# Fitting a helical minibinder to Leptospira transcriptional coactivator p15

This site on Transcriptional Coactivator p15 from Leptospira spreads aromatic and aliphatic side chains across a loop and several strands, with polar and charged groups among them. A binder has to cover the greasy surface without crowding it or stranding polar groups away from water. The starting point is a helical minibinder of 76 residues.

Target sequence: MIQTLTFINTQKGSLRALFYGKLLEIQNRIRYFRIDFGDFKMSVIRDIDKGKGEIIRVEISEFKGNKYLNLRVWYTDSEGEYKPTQKGIAIPVGLYDEVKDAILAAESLLN

Starting binder: DYEDELGDEVLKEILEELFKVLKKYKVDVDSELAIKFLDKVKYYYGVNRELFEEHKEEYKEYFKEKLEEVIKKALQ

Predicted starting complex, target first:
């Protein structure tokens, strides 16, 4: 209610106050409601510090039996929480051995 | 800031379907329910975008059904 009075400079301030009152009531009901995406399973293996507030996250993701090894850059938002970027790849489980073998084969060339 | 990267056509299609559901049930896009639900969808999309591209229609239907479920329970 106090927040709705901060909408100055409008002739319809009383209508906005009534509208925000209903919106706040709905939001209070929703706050007790859990959003459950139980068909998505996520297991972080390791976060590798990339610097400048970024990490490379290695994690297992699964949706309805479709399992993937995800290697992805995450950034730190203004609230200090990690968020995913478009920089990454989700490797289907059936391709894991080929990717692993390629990574291991690269070792001598990285030194 | 991945929200500014919404040039991705698959995520856009999914969000458009979810906006239709919000409109159908007269839930404000600025409501806490809508914001929290869409943020979770964007999170799972961001982690699994190759999956979403490969299984786009399955994901659209999944999130549409989940949003309807959440809205209906919140309105009871």
């Amino acid at each position: 209610m106090i927040q709705t009075l901060t909408f100055i400079n409008t002739q319809k301030g009383s209508l906005r106050a009534l509208f925000y009152g209903k919106l706040l009531e709905i939001q209070n009901r929703i706050r007790y409601f859990r959003i459950d995406f139980g068909d998505f399973k996520m297991s972080v293996i390791r976060d590798i510090d990339k610097g400048k507030g970024e990490i490379i996250r290695v994690e297992i993701s699964e949706f309805k039996g479709n399992k993937y090894l995800n290697l992805r850059v995450w950034y730190t938002d203004s609230e200090g929480e990690y968020k995913p970027t478009q920089k990454g790849i989700a490797i289907p489980v059936g391709l894991y051995d080929e990717v692993k073998d390629a990574i291991l084969a690269a070792e001598s060339l990285l030194n | 800031d991945y929200e500014d990267e919404l040039g991705d056509e698959v995520l856009k299609e999914i969000l458009e379907e979810l906006f239709k559901v919000l409109k159908k049930y007269k839930v404000d896009v600025d409501s806490e329910l809508a914001i929290k639900f869409l943020d979770k969808v964007k999170y799972y999309y961001g982690v699994n975008r190759e999956l979403f591209e490969e299984h786009k229609e399955e994901y659209k239907e999944y999130f549409k059904e989940k949003l309807e479920e959440v809205i209906k329970k919140a309105l009871q």

All structures and binding effects here are computed predictions, not experimental measurements. Each mutant is made from, and compared with, the best design so far, called the template. Mutations are always in the binder.

## Val47Ala

Binder Val47, at the end of helix 2, touches target Met42, Trp74 and Pro84, and its backbone hydrogen-bonds to target Asn70 and Arg72. Alanine is predicted to improve binding, and this mutant becomes the template.

Ala47 keeps the hydrogen bonds and the Trp74 contact but gives up Met42 and Pro84, while binder Glu32 loses a salt bridge to target Arg31. Lost contacts do not explain a gain, though alanine generally suits a helix better than branched valine.

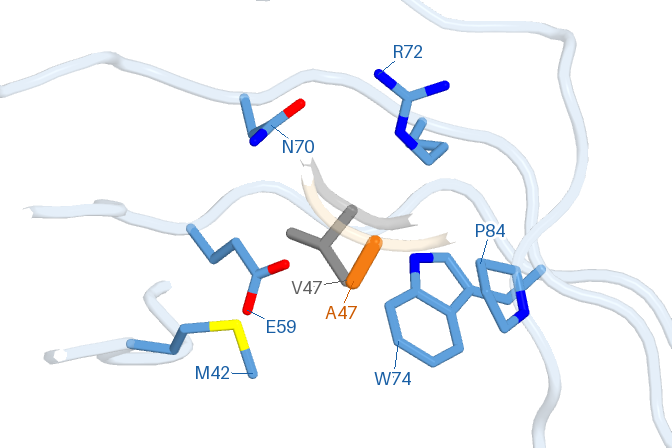
Val47Ala, with the old side chain in gray, the new one in orange, and target residues including Met42, Trp74 and Pro84 in blue. Each close-up shows one of several predicted models, with close polar atoms joined by dashes; the text follows the consensus of the predictions, so the two can differ.

## Gly46Val

Binder Gly46 in helix 2 only grazes target Arg72, Pro84 and Thr85. The valine mutant scores below the template. Val46 rests against target Pro84, Thr85 and Gln86, but fitting a branched side chain beside this loop may cost more than those contacts return.

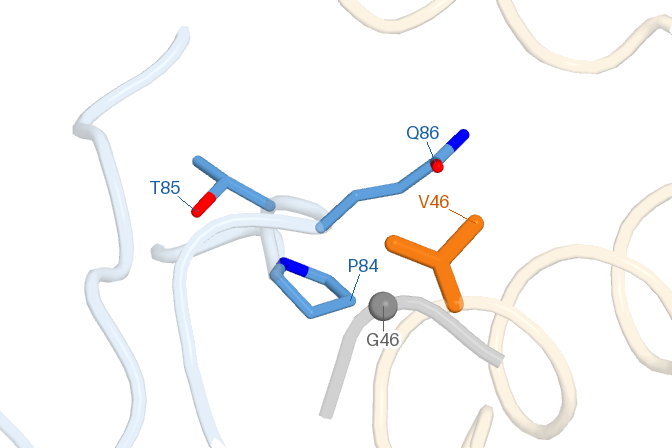
Gly46Val beside target Pro84, Thr85 and Gln86.

## Asn48Asp/Val70Phe

Binder Asn48, in the loop after helix 2, hydrogen-bonds to target Ser61, and Val70 in helix 4 touches target Ile35. By the model, the double mutant is less likely to bind.

Asp48 bonds to target Ser61 and Asn70 but brings a negative charge near target Glu59. Phe70 reaches target Phe33 as well as Ile35. Charge repulsion is a plausible cause, although the two mutations are not separated.

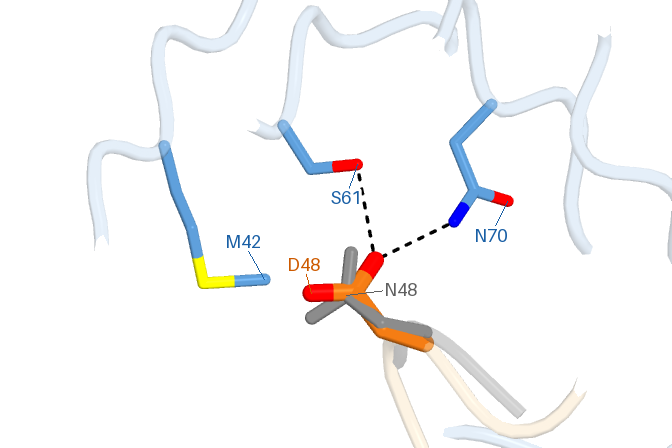
Asn48Asp with target Met42, Ser61 and Asn70.

## Leu51Ser/Tyr59Trp

Binder Leu51 in helix 3 lies against target Tyr68, and Tyr59 in helix 4 against target Phe40 and Phe63. Together these mutations are predicted to impair binding.

Both new residues keep the same partners, while binder Val41 loses target Phe37 and binder Ala47 loses its backbone hydrogen bonds. Serine may cover the tyrosine poorly, or the bulky tryptophan may disturb how the helices sit.

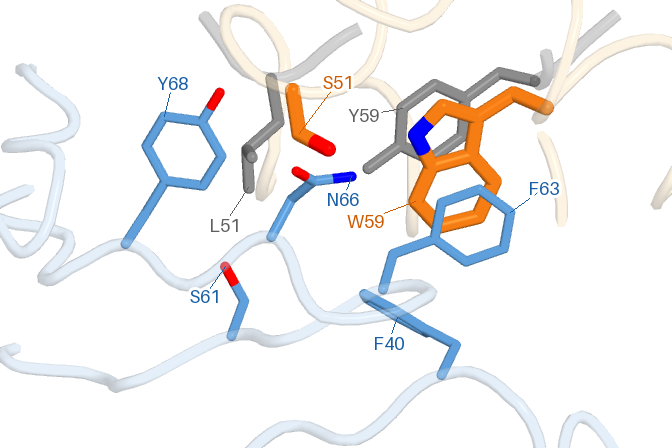
Leu51Ser/Tyr59Trp among target Phe40, Phe63 and Tyr68.

## Tyr43Glu

From helix 2, binder Tyr43 contacts target Met42 and Trp74. Glutamate here is predicted to diminish binding. It finds no lasting partner, and binder Lys40 and Val70 both lose target Ile35. The ring probably supplies nonpolar cover that a carboxylate cannot.

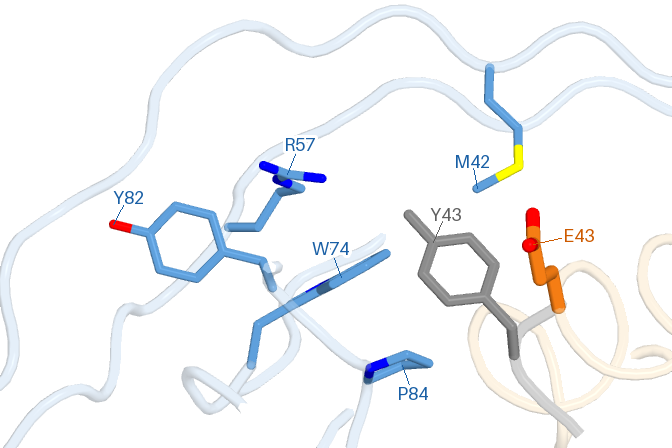
Tyr43Glu near target Met42, Trp74 and Pro84.

## Phe63Glu

Binder Phe63 in helix 4 sits against target Phe37 and Phe40. This mutant scores far below the template. No reliable bound arrangement emerges, so its contacts are unknown. Burying a charge between aromatic rings would be costly, and might also unsettle the binder's own fold.

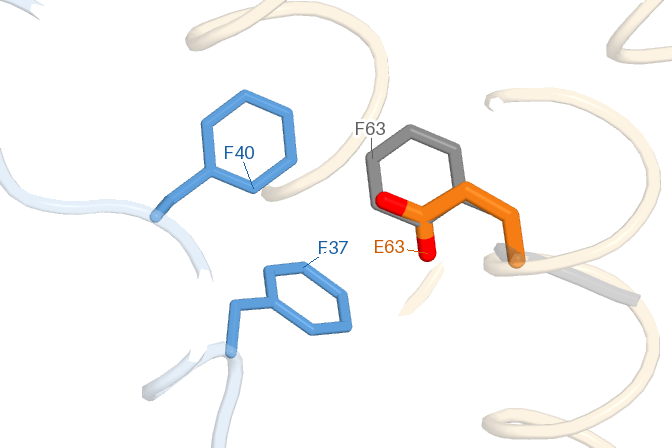
Phe63Glu laid onto the template's pose, with target Phe37 and Phe40.

## Phe37Trp/Val41Ile

In helix 2, binder Phe37 touches target Ile35 and Phe37, and binder Val41 shares the latter. Enlarging both is predicted to impair binding.

The new side chains keep their partners, and binder Ala74 gains target Arg29. However, binder Leu33 loses target Phe33, binder Tyr44 loses target Phe40, and binder Tyr62 no longer hydrogen-bonds to target Asp39. The extra bulk may push neighboring residues off the surface.

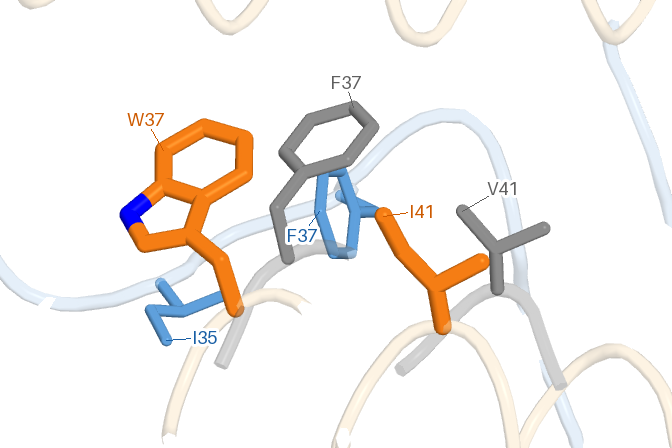
Phe37Trp/Val41Ile against target Ile35 and Phe37.

## Lys40Phe/Leu51Phe

Binder Lys40 in helix 2 lies along target Ile35 and Phe37, while Leu51 meets target Tyr68. The model finds this mutant far less likely to bind and cannot place it with confidence. Rigid rings may not fit where more pliable chains did, but there are no contacts to show which mutation is responsible.

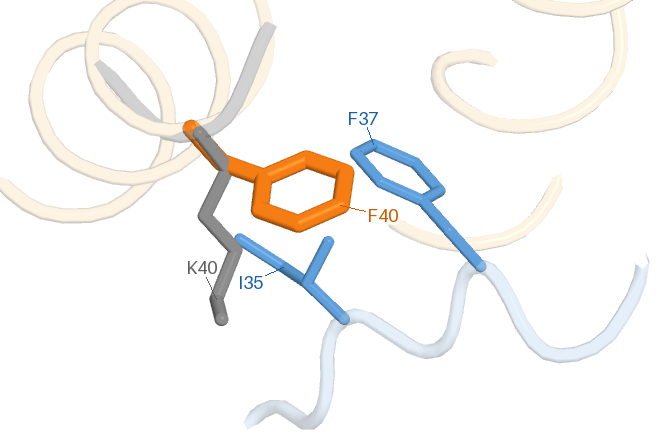
Lys40Phe laid onto the template's pose, beside target Ile35 and Phe37.

## Asn48Tyr

This mutation replaces the small binder amide that hydrogen-bonds to target Ser61. The result scores below the template.

Tyr48 touches target Phe40, Met42 and Ser61 and bonds to the backbone of target Lys41, but the Ser61 hydrogen bond is gone. Broader contact apparently does not make up for a compact, well-matched polar group.

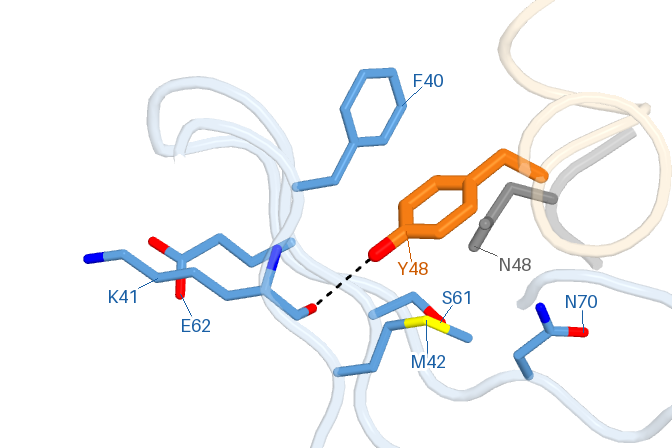
Asn48Tyr with target Phe40, Lys41, Met42 and Ser61.

## Gly46Asp

Binder Gly46, in marginal contact with target Arg72, Pro84 and Thr85, receives an acidic side chain. The change is predicted to diminish binding. Asp46 touches Pro84, the binder shifts, and its Val70 loses target Ile35. As with valine, a shortage of room seems likely.

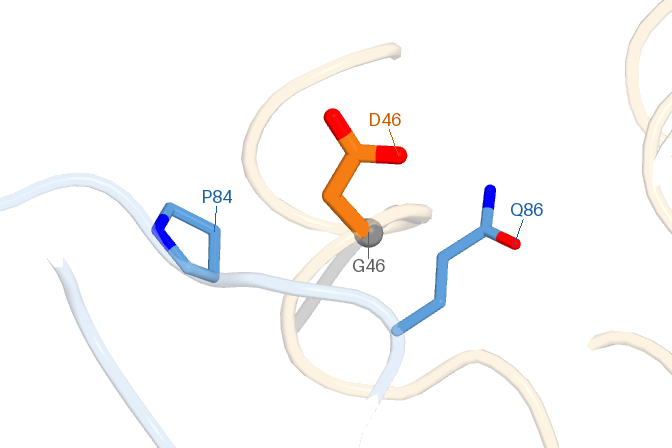
Gly46Asp near target Pro84 and Gln86, with the old binder laid onto the new pose.

## Ala74Phe

Binder Ala74, late in helix 4, only brushes target Arg29, Ile30 and Phe33. The mutant scores about level with the template and is not carried forward.

Phe74 lies on Ile30 and Phe33 and makes a backbone hydrogen bond to Arg29, while binder Tyr62 loses its bond to target Asp39. The gains and the loss may cancel.

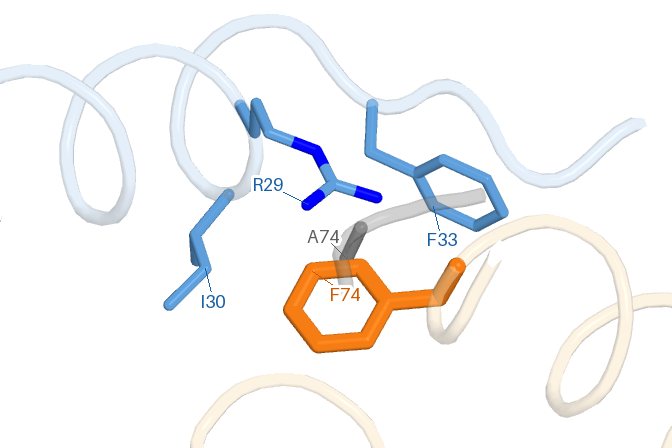
Ala74Phe beside target Arg29, Ile30 and Phe33.

## Lys20Phe/Gly46Phe

Binder Lys20 in helix 1 has no persistent target contact, and Gly46 skims the target around Pro84. With phenylalanine at both, the design is less likely to bind, by the model.

Phe20 also finds no partner. Phe46 touches Pro84, and binder His55 gains a hydrogen bond to target Tyr68. Crowding at position 46 would fit the earlier mutants, though Phe20 may contribute.

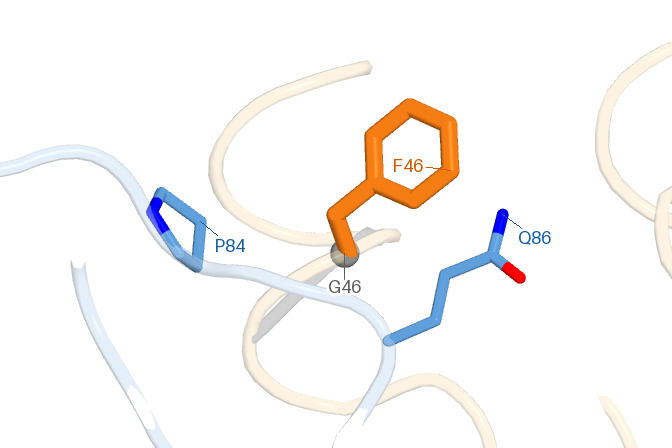
Gly46Phe near target Pro84 and Gln86, with the old binder laid onto the new pose.

## Gly46Tyr

Tyrosine now replaces the binder glycine lying just off target Pro84 and Thr85. This mutant scores below the template, although Tyr46 reaches target Pro84 and Gln86. Branched, acidic and aromatic replacements all fall short, suggesting that glycine's small size or backbone freedom matters here.

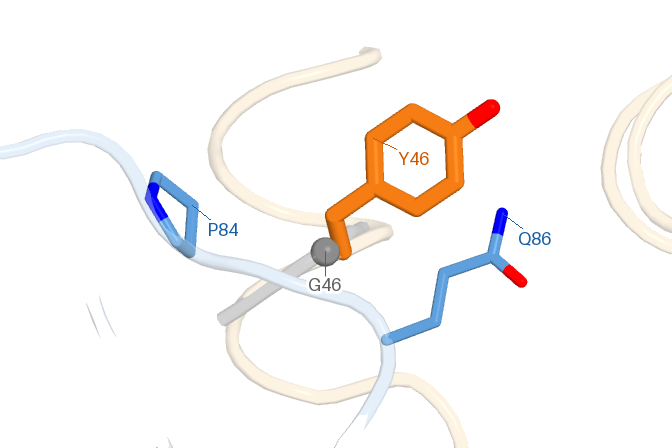
Gly46Tyr against target Pro84 and Gln86.

## Ala47Val/Leu51Met

Binder Ala47 touches target Trp74 and bonds through its backbone to target Asn70 and Arg72, while Leu51 contacts target Tyr68. The pair of mutations is predicted to impair binding.

Val47 regains target Met42 and Pro84, and Met51 adds target Ser61. Because alanine alone scores above valine at position 47, the reversion is the likelier cause, leaving methionine's effect unclear.

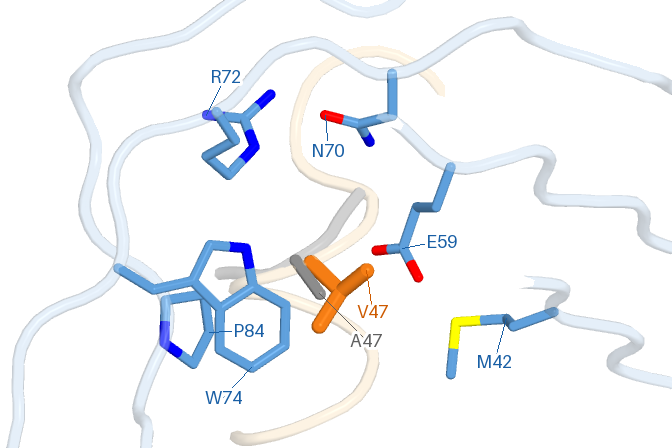
Ala47Val among target Met42, Asn70, Arg72, Trp74 and Pro84.

## Phe63Tyr

Binder Phe63, which contacts target Phe37 and Phe40, gains a hydroxyl group. This addition is predicted to diminish binding, and the binder's placement becomes uncertain. Taken with the glutamate result, it suggests that this position tolerates polar groups poorly, even when the ring stays.

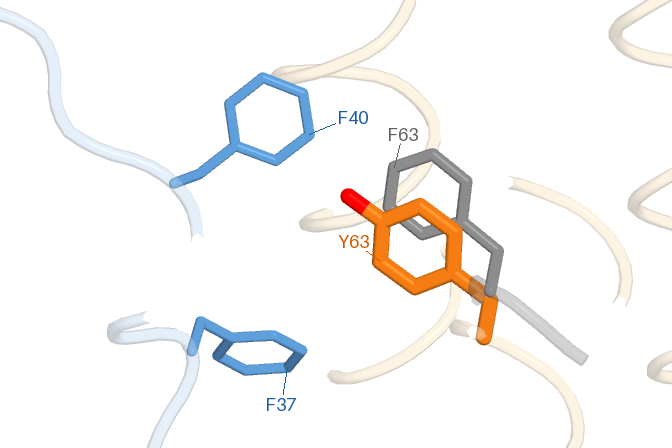
Phe63Tyr with target Phe37 and Phe40.

## Asn48Val/His55Asn

Binder Asn48 bonds to target Ser61, and His55, in the loop after helix 3, lightly touches target Asn66 and Tyr68. The mutant scores below the template.

Both new residues make only glancing contact. The Ser61 hydrogen bond disappears, as does the bond from binder Ala47 to target Asn70. All the variants at position 48 fit a preference for a small, neutral hydrogen-bonding group, though His55Asn may share the blame here.

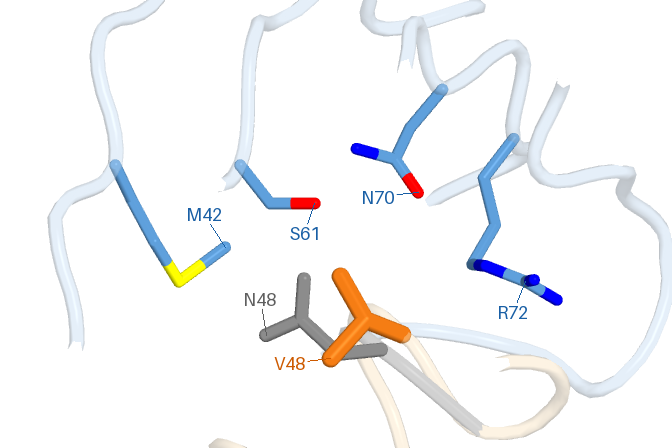
Asn48Val near target Met42, Ser61, Asn70 and Arg72.

## Phe37Ile/Ala74Glu

Binder Phe37 covers target Ile35 and Phe37, and Ala74 sits at the fringe of target Arg29, Ile30 and Phe33. The model rates this mutant less likely to bind and gives no dependable pose. Removing the ring may leave a gap against the target loop, but the glutamate's role cannot be separated.

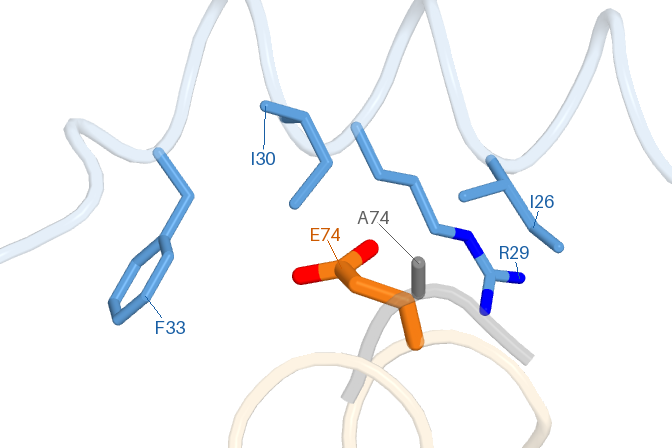
Ala74Glu laid onto the template's pose, with target Ile26, Arg29, Ile30 and Phe33.

## Leu51Met/Tyr59Met

Binder Leu51 touches only target Tyr68, while Tyr59 lies against target Phe40 and Phe63. Two methionines are predicted to boost binding greatly, and this mutant becomes the template.

Met51 spreads across target Phe40, Ser61, Glu62, Phe63 and Tyr68, and Met59 keeps both of the tyrosine's partners. Binder His55 gains a hydrogen bond to target Tyr68, and binder Tyr43 reaches target Pro84. Binder Ala47 loses its backbone hydrogen bonds, so these appear dispensable.

Met51 reaches fewer residues in Ala47Val/Leu51Met, where Tyr59 remains. Removing that ring may let the flexible chains settle together among the target's aromatics, but neither mutation is tested alone.

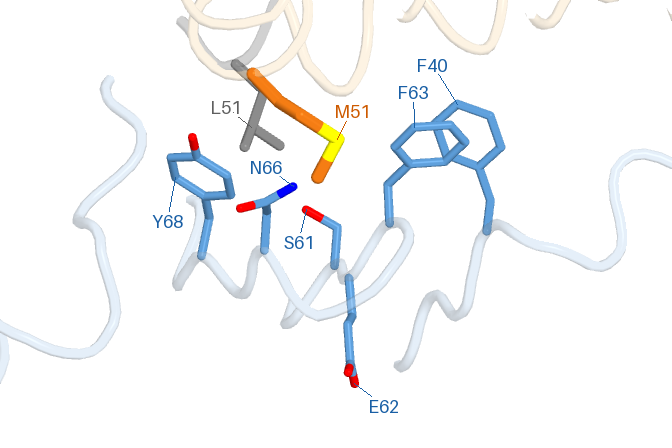
Leu51Met among target Phe40, Ser61, Glu62, Phe63 and Tyr68.

## Val47Ala/Leu51Met/Tyr59Met

The best design overall carries these three mutations. It scores far above the starting binder, and its interface is predicted with confidence.

Final binder: DYEDELGDEVLKEILEELFKVLKKYKVDVDSELAIKFLDKVKYYYGANREMFEEHKEEMKEYFKEKLEEVIKKALQ

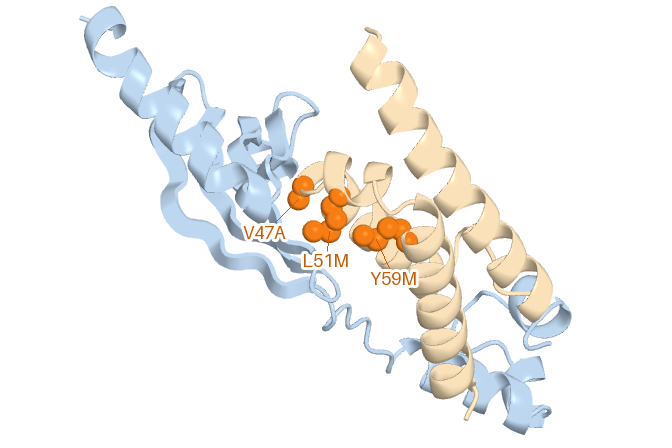
The final complex, with the target in pale blue, the binder in pale orange, and the side chains changed by Val47Ala/Leu51Met/Tyr59Met as orange spheres.

## What this target wants

The predictions favor nonpolar cover for target Ile35, Phe37 and Phe40, supplied by binder Phe37, Val41, Tyr44, Phe63 and the long chain of Lys40. Against target Phe40, Phe63 and Tyr68, they favor flexible methionines paired at binder positions 51 and 59. Near target Trp74 and Pro84, the preferred binder has an aromatic ring at 43, glycine at 46 and alanine at 47, followed by a neutral asparagine at 48 that bonds to target Ser61.

The predictions argue against polar groups at binder position 63, an acid at 43, and side chains added at 46. Evidence from double mutants also cautions against an acid at 48 and extra bulk at 37, 40 and 41. A ring at peripheral position 74 brings no predicted gain, and throughout this interface a larger side chain that touches more of the target is no assurance of better predicted binding.